Side-chain substitutions in a nanobody against a NO VEIN C-terminal domain

The target was the protein NO VEIN C-terminal domain-containing protein from Micrococcaceae, possibly a single domain of it.

Target sequence: MDTATRLAIENAAQDRLMRYYRERSWMVTDTRLNRPYDAVAVRGTEEIYLEAKGTQSAGRSVILTRNEVDHARRHPGQCRIGVWSGMRLIDGVVDSEAGTFRVIDLEPDDRDLRPRDYDWTIPAAPQ

Starting nanobody, numbered sequentially along the chain: QVQLQESGGGLVQPGGSLRLSCAASGTGVNLDLMGWYRQAPGKERELVASINSAGETSYAESVEGRFTISRDNVKNTLYLQMNSLKPEDTAMYYCRDFLRDSWGQGTQVTVSS

Every structure and every effect on binding described here was predicted by computation rather than measured.

The first design carried S58Q, in CDR2 of the nanobody, and was predicted to be highly damaging. In the starting design, which served as the baseline, S58 made a hydrogen bond to the backbone of target G44. With glutamine there, no binding arrangement could be modelled with confidence. Glutamine can also form hydrogen bonds, but its polar group sits much farther from the main chain, so it may have been too long for a site so close to the target. Serine was retained.

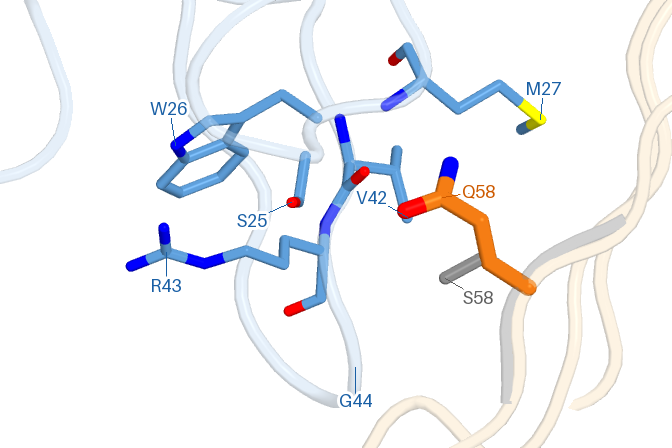
S58Q laid onto the baseline pose near target M27, V42, R43 and G44, with the old side chain in gray, the new one in orange and target residues in blue. These views use one predicted model apiece and draw its polar contacts as dashes; a bond that most other predictions lack is treated as absent in the text.

R96N, in CDR3, was predicted to be strongly deleterious. Nanobody R96 had formed a salt bridge with target E47, and the asparagine variant yielded no reliable model of the complex. Asparagine has neither the positive charge nor the reach of arginine, which suggested that the pairing with this acidic strand residue helped to anchor the nanobody. The substitution was discarded.

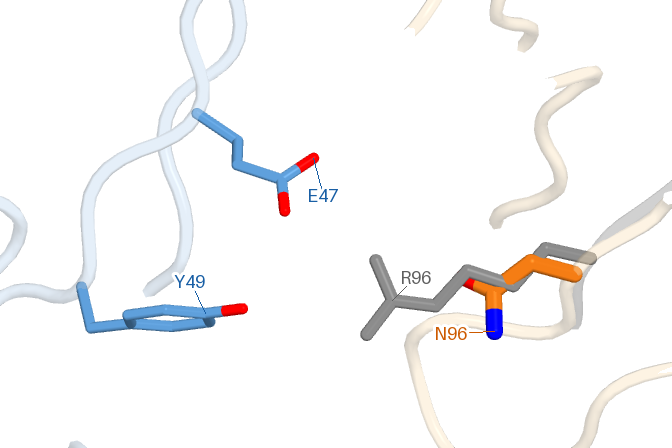
The R96N substitution with target E47 and Y49.

For F98V, also in CDR3, the predicted effect was beneficial. The phenylalanine had only grazed target R35, Y37, V42 and E47, and the valine made similarly faint contact with target Y37 and E47. The clearer changes lay elsewhere. Nanobody L33 moved from target T29 to V40, nanobody N52 exchanged its contact with target M27 for a hydrogen bond to T29, and nanobody L99 lost contact with target N34. Removing a bulky ring that contributed little may have let the neighboring loops settle differently. This design became the baseline.

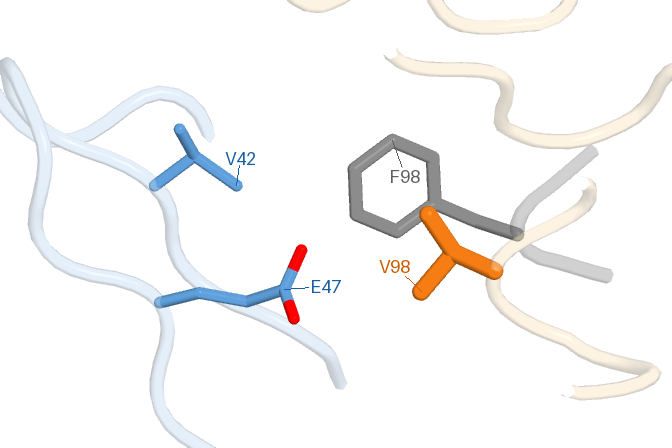
The F98V substitution with target V42 and E47.

Adding S58T to that baseline was predicted to be very harmful. Nanobody S58 now lay against target M27, and with threonine in its place the complex had no dependable pose. Threonine keeps the hydroxyl of serine and adds only a methyl group, so a hydroxyl alone was evidently not enough. The added branch may have been hard to accommodate, and the baseline kept its serine.

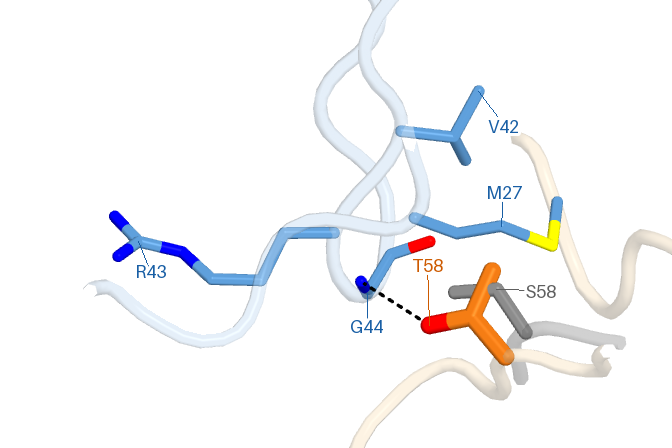
The S58T substitution with target M27, V42, R43 and G44.

S58V, at the same position, was predicted to be damaging. The valine kept the serine's contact with target M27 and also reached V42, R43 and G44, while nanobody N52 regained contact with M27. These additional contacts did not account for the poorer result, nor was it clear why valine fared less badly than the similarly shaped threonine. Since glutamine, threonine and valine are all larger than serine, the simplest inference was that the position favored a small side chain. Valine was not adopted.

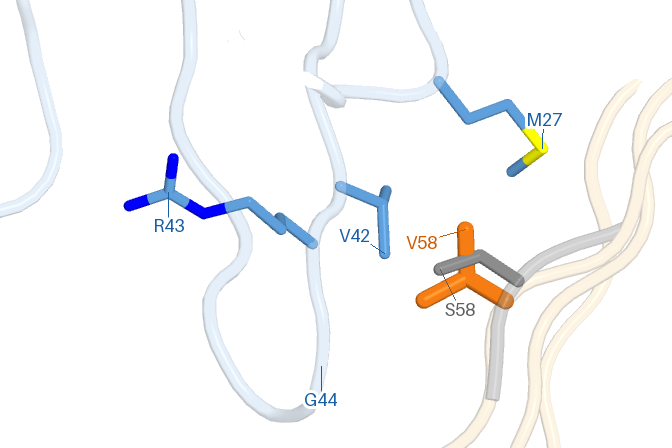
The S58V substitution with target M27, V42, R43 and G44.

The next design introduced E56Y into CDR2, a change predicted to be severely deleterious. Nanobody E56 had rested against target M27, and the tyrosine variant could not be placed on the target with any certainty. Aromatic rings often pair well with methionine, but here the rigid ring may have fitted less easily than the flexible glutamate, or the lost charge may have mattered. The baseline was unchanged.

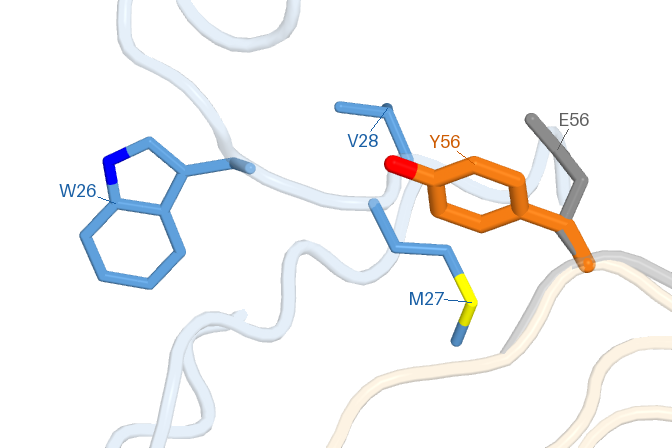
E56Y laid onto the baseline pose, with target W26, M27 and V28.

L99E, in CDR3, was predicted to be advantageous. The leucine had lain against target T31 and R35, with a hydrogen bond from its backbone to R35. The glutamate only brushed target T29, D30, T31, N34 and R35. Meanwhile, in CDR1, nanobody D32 gained a hydrogen bond to target T29, and nanobody L33 gained contacts with M27 and T29 while leaving V40. The hydrogen bond from nanobody N52 to target T29 was lost, as was the contact between nanobody E56 and target M27.

A negative charge is plausible beside a polar loop bearing an arginine, but E99 formed no salt bridge in the model. The gain may instead have come indirectly, through the reseating of CDR1 on the target strand. The design combining F98V and L99E became the baseline.

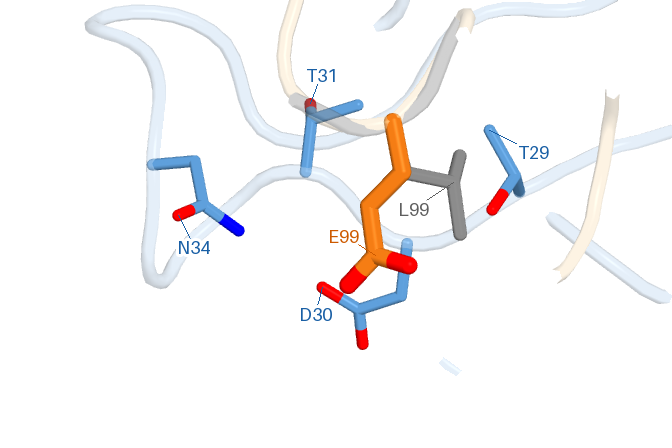
L99E with the earlier nanobody laid onto the new pose, near target T29, D30, T31 and N34.

Restoring the original residue with V98F was predicted to be very harmful. In the current baseline, nanobody V98 sat against target T29 and V40, and with phenylalanine no trustworthy complex emerged. The ring had been compatible with a pose in the starting design, but apparently did not suit the arrangement adopted with E99. Because this variant amounted to the starting design with L99E alone, it also suggested that the benefit of glutamate depended on the residue beside it. Valine was kept.

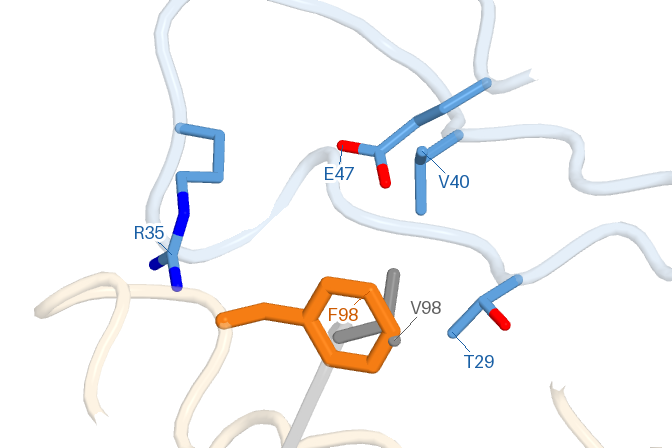
The V98F substitution with target T29, R35, V40 and E47.

With S50K, in CDR2, the prediction was of a strongly damaging effect. Nanobody S50 had been at the edge of contact with target M27 and V42, and the lysine variant gave no convincing binding mode. A long, charged side chain would probably be crowded beside these hydrophobic residues and partly shielded from water. The substitution was set aside.

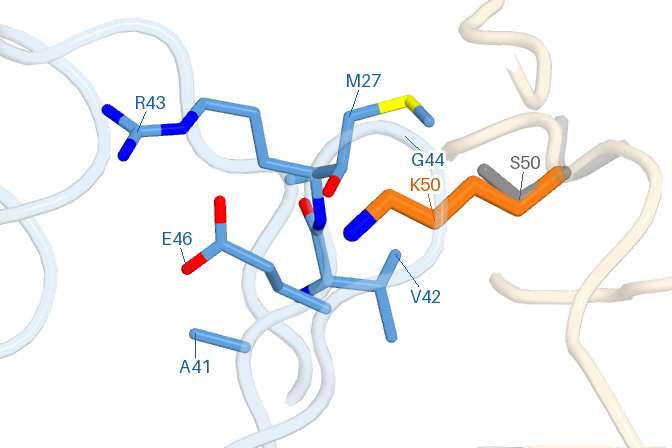
S50K laid onto the baseline pose, with target M27, V42, R43, G44 and E46.

E99Y was predicted to be highly deleterious. Where the glutamate had skimmed the target from T29 to R35, the tyrosine lay firmly against T31 and R35 and made a backbone hydrogen bond to R35, just as leucine had. The surrounding contacts also largely reverted. Nanobody L33 returned to target V40, nanobody N52 bonded to target T29, and nanobody E56 met target M27 again. In exchange, nanobody D32 lost its hydrogen bond to target T29, and nanobody L33 lost M27 and V42. Both leucine and tyrosine thus seemed to gain local contact at the expense of a better CDR1 arrangement. The baseline retained E99.

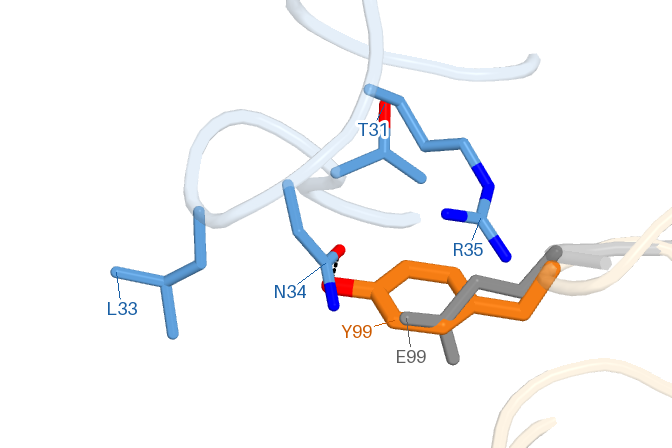
E99Y with the earlier nanobody laid onto the new pose, near target T31, L33, N34 and R35.

The design bearing S50P was predicted to be harmful. Proline made fuller contact with target M27 and V42 than serine had, but nanobody N52 lost its contact with M27 and nanobody S58 lost its hydrogen bond to the backbone of target G44. Although nonpolar enough for this patch, proline constrains the main chain and lacks an amide hydrogen, so it may have disturbed the rest of CDR2. As with lysine, a larger residue was no improvement, and serine stayed.

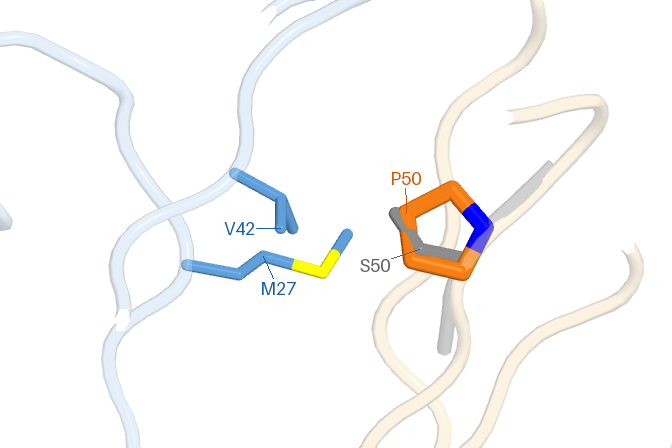
The S50P substitution with target M27 and V42.

In CDR1, L33F was predicted to be severely damaging. Nanobody L33 had nestled against target M27, T29 and V42, whereas the phenylalanine variant had no well-defined position on the target. The substitution preserved hydrophobic character, so the difficulty probably lay in the size and flat shape of the ring. It was not carried forward.

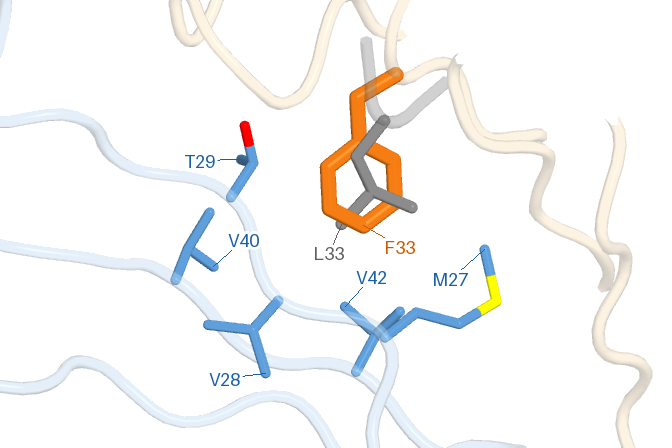
The L33F substitution with target M27, T29, V40 and V42.

A strongly deleterious effect was predicted for V98M. The valine had fitted against target T29 and V40, but methionine only glanced off V40 and V42, and the nanobody took up a different pose. Together with the phenylalanine results, this suggested that hydrophobicity was insufficient and that the site preferred a short, compact side chain. V98 remained in the baseline.

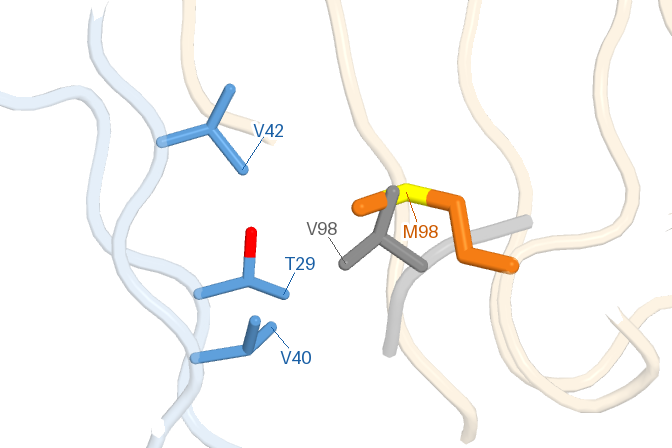
The V98M substitution with target T29, V40 and V42.

L33N was predicted to be very harmful. The leucine's contacts with target M27, T29 and V42 gave way to a complex that could not be reliably modelled. Asparagine is close to leucine in shape, but its polar amide would be poorly satisfied against methionine and valine. The position therefore appeared to require nonpolar character as well as a suitable size, and leucine was retained.

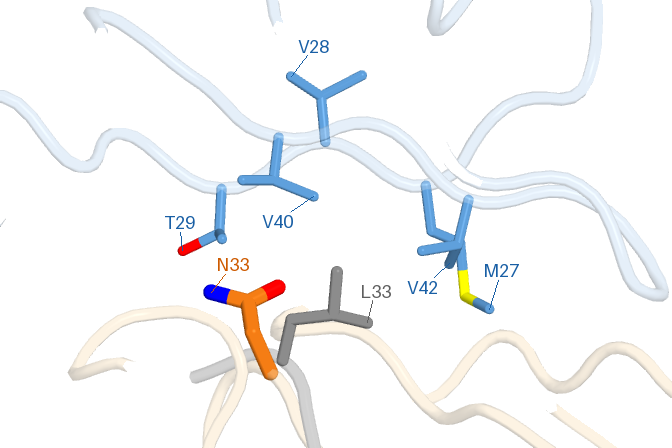
L33N laid onto the baseline pose, with target M27, T29, V40 and V42.

Shortening the acidic residue in CDR3 with E99D was predicted to be highly damaging. Nanobody E99 had made only light contact with target T29, D30, T31, N34 and R35, yet aspartate produced no credible pose. Those faint contacts did not explain so large an effect. Negative charge alone was apparently insufficient, and the length or backbone preferences of glutamate may have mattered too. The substitution was not kept.

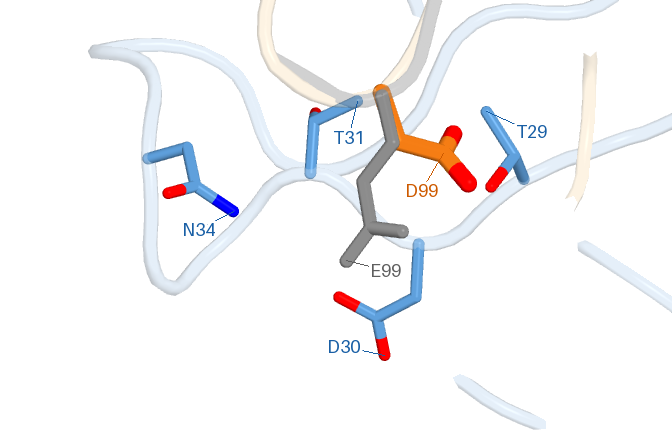
E99D laid onto the baseline pose, with target T29, D30, T31 and N34.

L33Y was predicted to be strongly deleterious. Replacing the leucine that bridged target M27, T29 and V42 left the placement of the nanobody unresolved. Tyrosine combines the bulk of phenylalanine with a polar group, consistent with the inference that this site favored a medium-sized aliphatic residue. The baseline was left as it was.

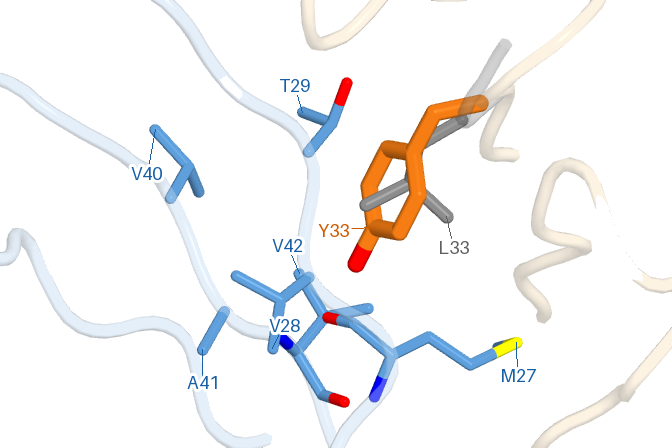
L33Y laid onto the baseline pose, with target M27, T29, V40 and V42.

The best design overall was F98V/L99E. It was predicted to be far better than the starting nanobody, although its interface was modelled with only moderate confidence.

Its sequence was: QVQLQESGGGLVQPGGSLRLSCAASGTGVNLDLMGWYRQAPGKERELVASINSAGETSYAESVEGRFTISRDNVKNTLYLQMNSLKPEDTAMYYCRDVERDSWGQGTQVTVSS

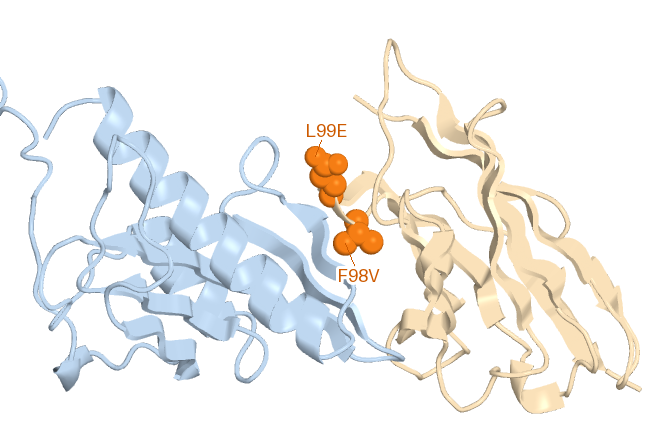
The whole final complex, with the target in pale blue, the nanobody in pale orange and the side chains changed by F98V/L99E as orange spheres.

Taken together, the predictions favored a binder that covered the target's largely nonpolar strand surface at M27, T29, V40 and V42 with modestly sized aliphatic side chains, namely leucine at nanobody position 33 and valine at 98. Around this patch they favored arginine at 96, to pair with target E47, and small serines at 50 and 58, the latter bonding to the backbone of target G44. Glutamate was preferred at 99, perhaps for its effect on neighboring contacts, and fared better than tyrosine at 56.

Other nanobody residues contributed to the modelled interface but were never varied. D32 and framework Y37 made hydrogen bonds to target T29 and E47, respectively, while framework L47 lay against target V42 and T45, and N52 against target M27. At the target loop, nanobody R100 contacted N34 and nanobody D101 formed a salt bridge with R35.

The predictions disfavored aromatic rings at nanobody positions 33, 56, 98 and 99, larger residues at 50, 58 and 98, a polar amide at 33, and loss of the arginine at 96. Even conservative changes such as S58T and E99D were predicted to be very damaging, and closer contact at one position was no advantage when it came at the cost of contacts elsewhere.